User: The target is a NifU-like nitrogen fixation protein from the Parcubacteria group, possibly a single domain of it. The site is a helical surface mixing hydrophobic and charged residues, and the binder is a nanobody.

Target sequence: MDEKLKYMPKDTLQTKIERFFREFIKPQIQLDGGDIHLVGIEPNEEGGYAVKVALDGACVGCSLSSITLHMGVEARLRQMFPEVRSVEVV

Starting nanobody: EVQLVESGGGLVQPGGSLTLSCAASGFTFSTSAMAWYRQAPGKKRELVAGITDAGSAAYMDSVKGRFTISRDNAKNSVYLQMNSLRAEDTAVYYCATLKFSDDLSSIFPTVALWGQGTLVTVSS

The predicted pose of the binder on its target:
Amino acid sequence: MDEKLKYMPKDTLQTKIERFFREFIKPQIQLDGGDIHLVGIEPNEEGGYAVKVALDGACVGCSLSSITLHMGVEARLRQMFPEVRSVEVV
Amino acid sequence: EVQLVESGGGLVQPGGSLTLSCAASGFTFSTSAMAWYRQAPGKKRELVAGITDAGSAAYMDSVKGRFTISRDNAKNSVYLQMNSLRAEDTAVYYCATLKFSDDLSSIFPTVALWGQGTLVTVSS
Repeated sequence: MDEKLKYMPKDTLQTKIERFFREFIKPQIQLDGGDIHLVGIEPNEEGGYAVKVALDGACVGCSLSSITLHMGVEARLRQMFPEVRSVEVV
Repeated sequence: EVQLVESGGGLVQPGGSLTLSCAASGFTFSTSAMAWYRQAPGKKRELVAGITDAGSAAYMDSVKGRFTISRDNAKNSVYLQMNSLRAEDTAVYYCATLKFSDDLSSIFPTVALWGQGTLVTVSS
């Protein structure tokens, strides 16, 4: 059943993304003096899911924060979880 | 053969505009994150803008609002629209593909392949 479905169920995806955030993403952001919190995962209008995050602490500059968010966190999430379309700050 | 070929560089006056293009071949472009870097004389190469395979764009602070990165997967191309150019934008601009480590030692990508570069000179 699930192998023939186009998408992983949301609750299973959420658990895997939460673990990935806790184990890999959050520690790497914390090394730079900032923090990132997973707020939720919602359907994206263009298909897949939008991962909603909150940023905290002293992130490296606004431009580096944008690069960190999209070229670090979002790009890596898309590599690991094809169902993720975007990462958005709330 | 895997290639990135930049074009569109040239001489432009301050306040002017220029569009850089990068044509990619020999790899799966639609699933690759792409970036533009630049290197001014005597400076190290720096990231200017990046774009994910899904089209999310990010920029260094000094070019935000002036530069726009975009991609066209049907043409295997990435673009950099540069507006309101300044003398400090003078550099060789490089197109790049990005890769991630397999062992998750970093969430950040590194450059897998560089183009040959195209020179942008902003001078009156």

How should I read the trials?

Reply: Every structure and binding change here is a computational prediction, with nothing measured. Each trial mutates the parent sequence, meaning the best design so far, and only improvements carry forward. Numbering is sequential along each chain.

User: Binder Phe100, in CDR3, rests against target Ala75, Arg76 and Gln79. Is the Phe100 to Pro variant worse at binding than the parent sequence?

Reply: Yes, it is predicted to be worse. Proline only grazes target Arg76, and binder Ser56 loses its hydrogen bond to target Glu74. The small ring probably cannot cover the helix as phenylalanine does.

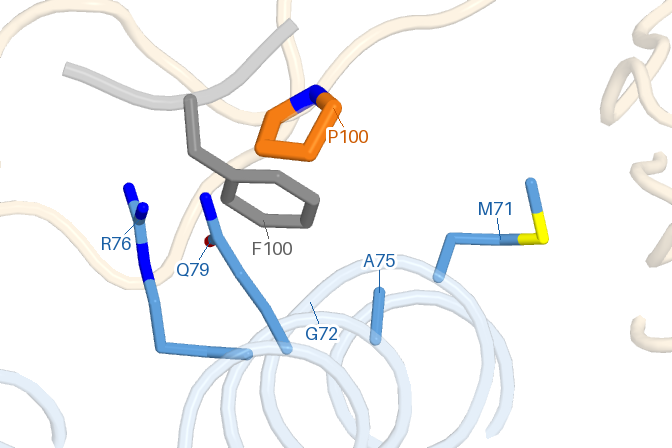
Phe100 to Pro, with the old side chain gray, the new orange, and target residues including Ala75, Arg76 and Gln79 blue. Only one of the repeated predictions is pictured each time, with dashes for its possible hydrogen bonds; a bond that most other predictions lack is treated as absent in the text.

User: Binder Tyr59, in CDR2, brushes target Ser63, Ser66 and Ile67. Evaluate Tyr59 to Ala: better binder, worse binder, or equivalent?

Reply: A better binder in the model, and the new parent sequence. The Ala59 backbone hydrogen-bonds to target Ser66, and binder Met60 meets target Ile67. Removing the bulky ring may let this stretch settle closer.

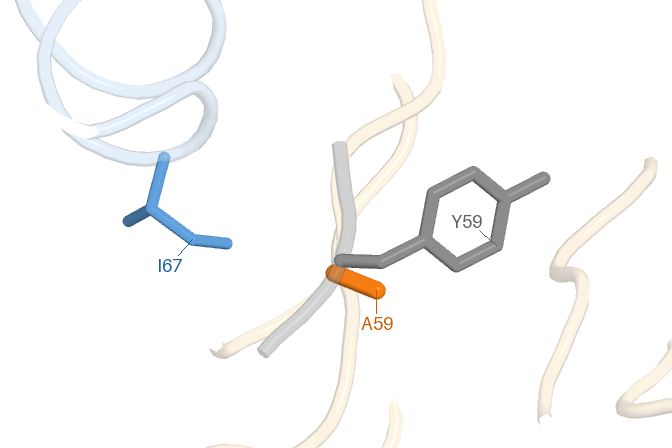
Tyr59 to Ala beside target Ile67.

User: Binder Asp53 forms a salt bridge with target Arg78, Ala58 and Ala59 lie by target Ser66, and Leu104 contacts target Phe20 and Phe24. Would Asp53 to Thr, Ala58 to Gln, Ala59 to Tyr and Leu104 to Gly be a gain or a loss?

Reply: A predicted loss. Gln58 reaches target Val89, but the salt bridge becomes a hydrogen bond, Tyr59 gives up the Ser66 bond, and Gly104 leaves the phenylalanines. Any of these could contribute.

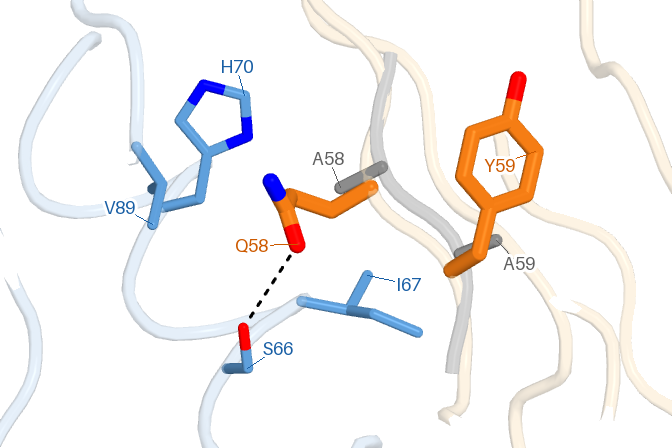
Ala58 to Gln and Ala59 to Tyr near target Ser66, Ile67, His70 and Val89, with the old binder overlaid on the new pose.

User: Binder Met34, in CDR1, skims target Met71, and Phe100 covers target Ala75. The Ala59 and Ser105 backbones bond to target Ser66 and Gln28. Are Met34 to Ala, Ala59 to Ile, Phe100 to Asp and Ser105 to Tyr bad news?

Reply: Yes, predicted binding suffers badly, and the nanobody cannot be placed reliably. Swapping an aromatic ring for a charge at 100 may be costly, though no mutation is isolated.

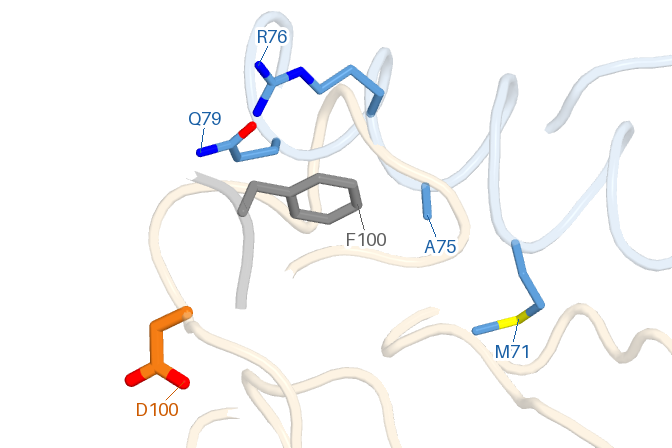
Phe100 to Asp, overlaid on the earlier pose, near target Met71, Ala75, Arg76 and Gln79.

User: Binder Thr52 lightly contacts the target helix around Met71. Ser56 bonds to target Glu74, while Phe100 and the Asp103 backbone engage target Arg76. Are Thr52 to Tyr, Ser56 to Met, Phe100 to Gln and Asp103 to Trp likely to strengthen binding?

Reply: No, they are expected to weaken it greatly. No dependable structure shows why, but three larger side chains could crowd the interface, and methionine lacks serine's hydroxyl.

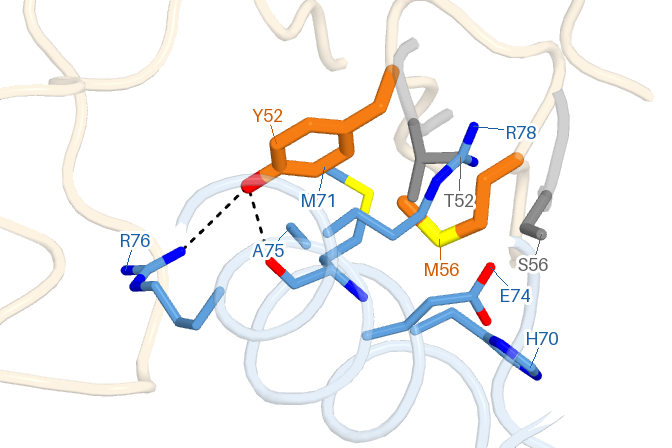
Thr52 to Tyr and Ser56 to Met near target His70, Met71, Glu74 and Arg78.

User: Binder Thr52, Ser56 and Asp103 still have those contacts, and Ser106 grazes target Gln28 and Arg76. Is a variant with Thr52 to Ile, Ser56 to Asn, Asp103 to Gly and Ser106 to Gln worse than the parent sequence?

Reply: Yes, worse by prediction. Ile52 nestles against target Met71 and Ala75, but Asn56 touches Glu74 without a hydrogen bond, and Ala59 loses its bond to target Ser66. Those CDR2 losses may outweigh the added contacts.

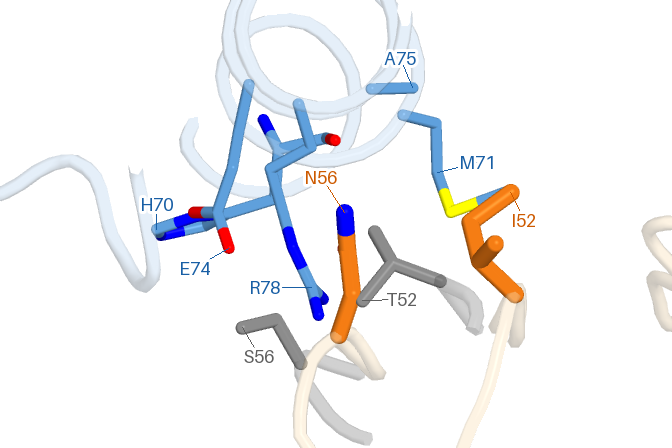
Ser56 to Asn and Thr52 to Ile near target Met71, Glu74 and Ala75.

User: Binder Ala33 brushes target Met71, Ala54 leans on target Arg78, and Ser56 and Ser105 bond to target Glu74 and Gln28. Evaluate Ala33 to Val, Ala54 to Gly, Ser56 to Thr and Ser105 to Tyr: better, worse, or equivalent?

Reply: A better predicted binder, so all four enter the parent sequence. Tyr105 keeps the backbone bond and covers target Phe20, Phe24 and Met80, while binder Leu104 recedes. Thr56 keeps the Glu74 bond and adds contact with target His70. Burying more surface while preserving these bonds plausibly helps, though the credit belongs to the set.

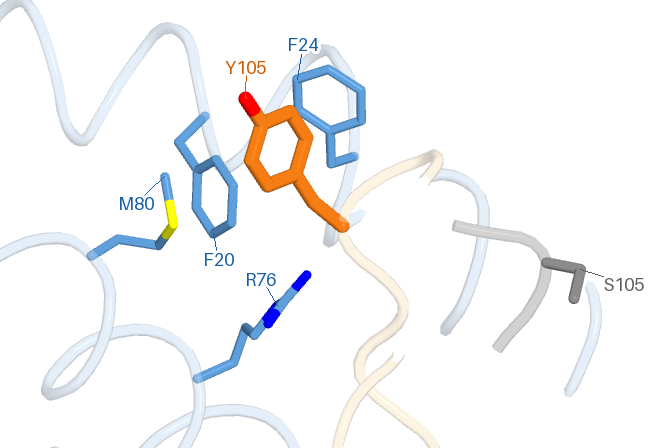
Ser105 to Tyr near target Phe20, Phe24, Arg76 and Met80, with the old binder overlaid on the new pose.

User: Binder Ser101 hydrogen-bonds through its backbone to target Arg76. Would Ser101 to Pro be a gain or a loss?

Reply: Neither, as computed, so the parent sequence stays. Proline keeps that bond, presumably because its backbone carbonyl can still accept it.

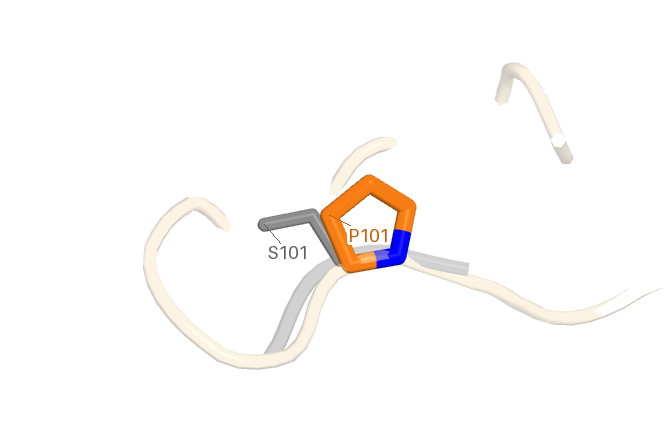
Ser101 to Pro, with no target residue near enough to draw.

User: Binder Gly50 and Gly54 skim target Met71 and Arg78. Ser101 has that backbone bond, and Phe108 contacts target Gln28. Are Gly50 to Glu, Gly54 to Ala, Ser101 to Tyr and Phe108 to Pro bad news?

Reply: Yes, modelled binding drops sharply, leaving no trustworthy arrangement. Glutamate might bury a charge beside hydrophobic Met71, or Pro108 might distort CDR3.

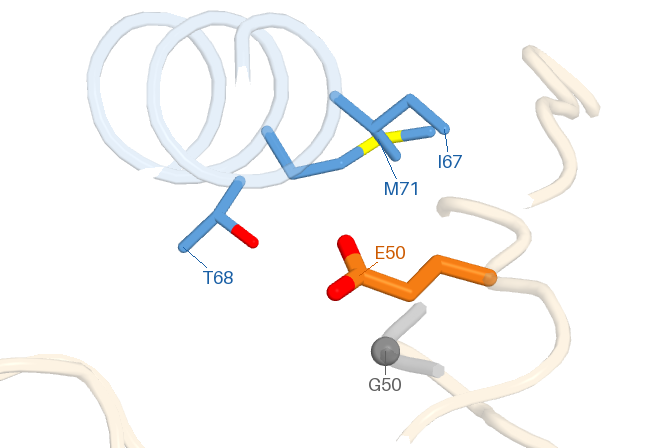
Gly50 to Glu near target Ile67, Thr68 and Met71.

User: Binder Ala58 contacts target Ser66, Ile67 and His70, and Leu98 grazes target Met71. Tyr105 covers the phenylalanine patch, and the Ser106 backbone bonds to target Arg76. Are Ala58 to Ser, Leu98 to Ile, Tyr105 to His and Ser106 to Met likely to strengthen binding?

Reply: No, the prediction is far weaker binding, with the placement uncertain. More polar residues at 58 and 105 may suit their hydrophobic neighbours poorly.

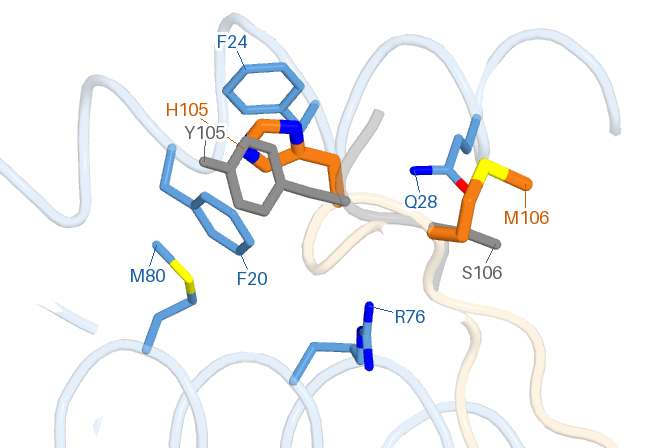
Tyr105 to His and Ser106 to Met near target Phe20, Phe24, Gln28 and Arg76.

User: Binder Ile51 and Gly54 brush target Met71 and Arg78, Tyr105 sits on that patch, and Phe108 meets target Gln28. Is a variant with Ile51 to Leu, Gly54 to Pro, Tyr105 to Phe and Phe108 to Leu worse than the parent sequence?

Reply: Yes, far worse in the model. Leu108 finds target Met71, but Phe105 leaves the patch and loses the backbone bond to Gln28. That suggests a shifted loop, which cannot be blamed on the missing hydroxyl alone.

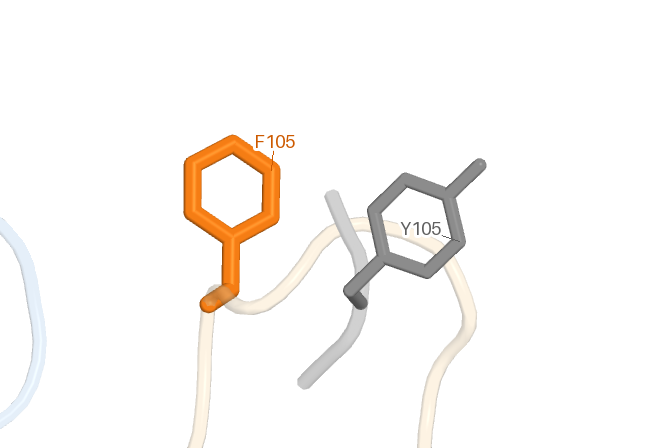
Tyr105 to Phe, with the old binder overlaid on the new pose and no target residues drawn.

User: Binder Asp53 pairs with target Arg78, Thr56 bonds to target Glu74, and Ala59 skims target Ile67. Ile107 nestles among target Gln28, Ile29, Gly72 and Arg76. Evaluate Asp53 to Tyr, Thr56 to Ile, Ala59 to Phe and Ile107 to Phe: better, worse, or equivalent?

Reply: A much worse predicted binder, without a reliable geometry. The mutations remove a charge and a hydroxyl that both have partners, and Phe107 may overfill its pocket.

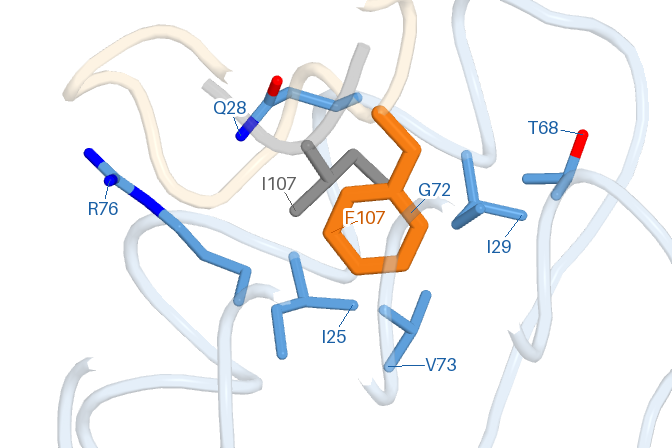
Ile107 to Phe, overlaid on the earlier pose, among target Ile25, Gln28, Ile29, Gly72 and Arg76.

User: Binder Ala57 and Val111 make no consistent target contact. Ser101 bonds to target Arg76, and Leu104 grazes target Phe24 and Gln28. Would Ala57 to Pro, Ser101 to Pro, Leu104 to Gly and Val111 to Ala be a gain or a loss?

Reply: A computed gain, and all four join the parent sequence. Binder Asp103 gains a salt bridge to Arg76, although Tyr105 loses target Phe20 and Met80. The new side chains touch little, so the benefit may come from loop shape, with proline restricting the backbone and glycine permitting new turns.

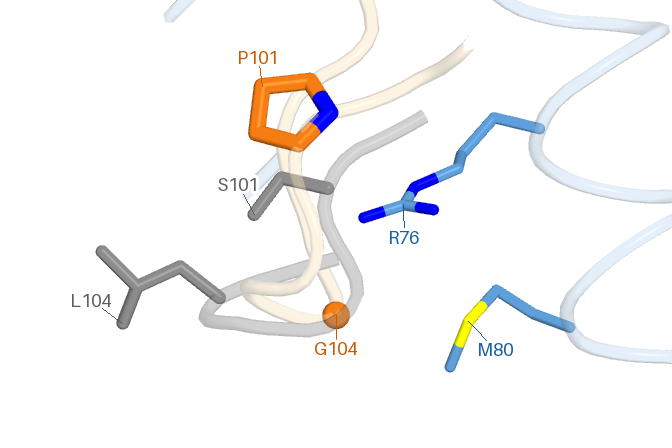
Leu104 to Gly and Ser101 to Pro near target Arg76 and Met80, with the old binder overlaid on the new pose.

User: Binder Thr56 lies against target His70 and hydrogen-bonds to target Glu74. Frankly, is Thr56 to Tyr bad news?

Reply: Yes, predicted binding suffers greatly. Tyrosine still touches His70 but loses Glu74, and binder Ala58 loses His70. The long ring probably carries its hydroxyl past the glutamate.

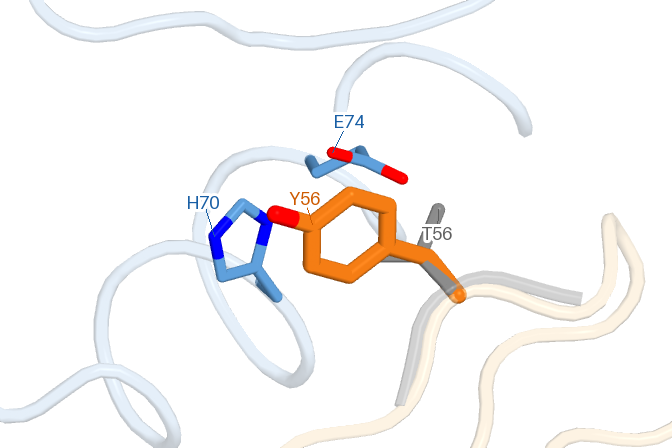
Thr56 to Tyr beside target His70 and Glu74.

User: Binder Asp53 pairs with target Arg78, the Ala59 and Pro101 backbones bond to target Ser66 and Arg76, and Tyr105 contacts target Phe24. Are Asp53 to Thr, Ala59 to Tyr, Pro101 to Ser and Tyr105 to Ser likely to strengthen binding?

Reply: No, much weaker binding is expected, and the complex is poorly defined. Losing the charge and the ring at 105 may compound the cost of restoring Tyr59.

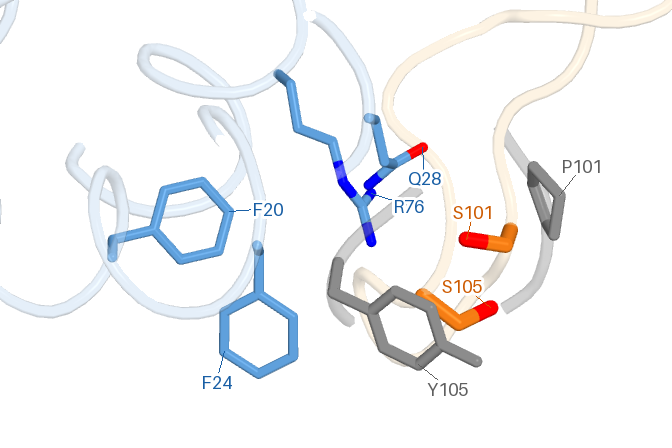
Tyr105 to Ser and Pro101 to Ser near target Phe20, Phe24, Gln28 and Arg76.

User: Binder Gly54 brushes target Arg78, and Phe100 covers target Gly72, Ala75 and Arg76. The Ala59 and Ser106 backbones bond to target Ser66 and Arg76. Is a variant with Gly54 to Val, Ala59 to Gln, Phe100 to His and Ser106 to Ala worse than the parent sequence?

Reply: Yes, it is modelled as worse. Both backbone bonds survive, Val54 contacts target Arg78 and Arg85, and His100 bonds to the backbone of target Met71. However, binder Asp103 loses its salt bridge and binder Met60 leaves target Ile67, which may outweigh those additions.

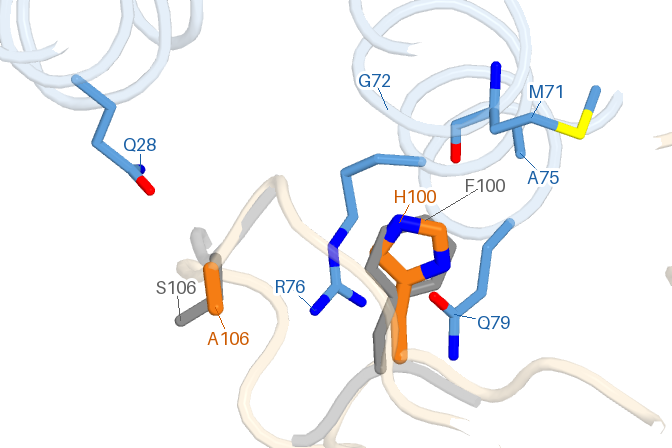
Phe100 to His and Ser106 to Ala near target Gln28, Met71, Ala75 and Arg76.

User: Which design is best overall?

Reply: The one carrying Val33, Gly54, Thr56, Pro57, Ala59, Pro101, Gly104, Tyr105 and Ala111. It is predicted to bind far better than the start, with a confidently modelled interface.

Final nanobody: EVQLVESGGGLVQPGGSLTLSCAASGFTFSTSVMAWYRQAPGKKRELVAGITDGGTPAAMDSVKGRFTISRDNAKNSVYLQMNSLRAEDTAVYYCATLKFPDDGYSIFPTAALWGQGTLVTVSS

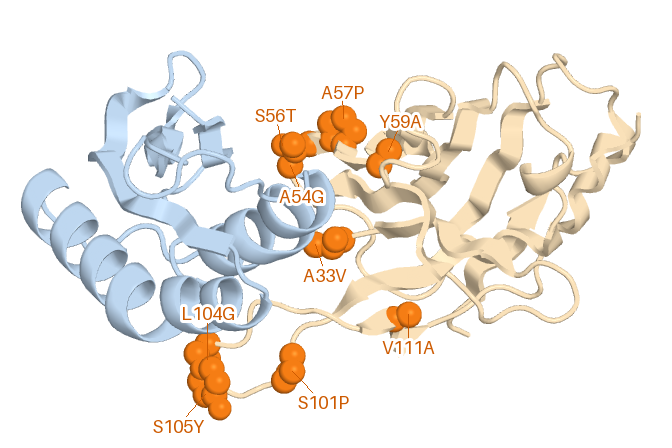
The final complex, with the target pale blue, the binder pale orange, and side chains that differ from the start as orange spheres.

User: What does this target want from a binder?

Reply: In CDR2, the predictions favor an acidic residue at 53 facing target Arg78, a short hydroxyl side chain at 56 for target Glu74, and small residues at 58 and 59 beside target Ser66 and Ile67.

In CDR3, they favor phenylalanine at 100 against the helix, tyrosine at 105 by target Phe24, and isoleucine at 107 near target Ile25 and Ile29. The favored loop offers backbone hydrogen bonds to target Gln28 and Arg76, and pairs binder Asp103 with that arginine.

They most directly disfavor tyrosine at 56 or 59 and proline at 100, each compared singly. The other preferences rest on contacts and grouped mutations, so they are less certain.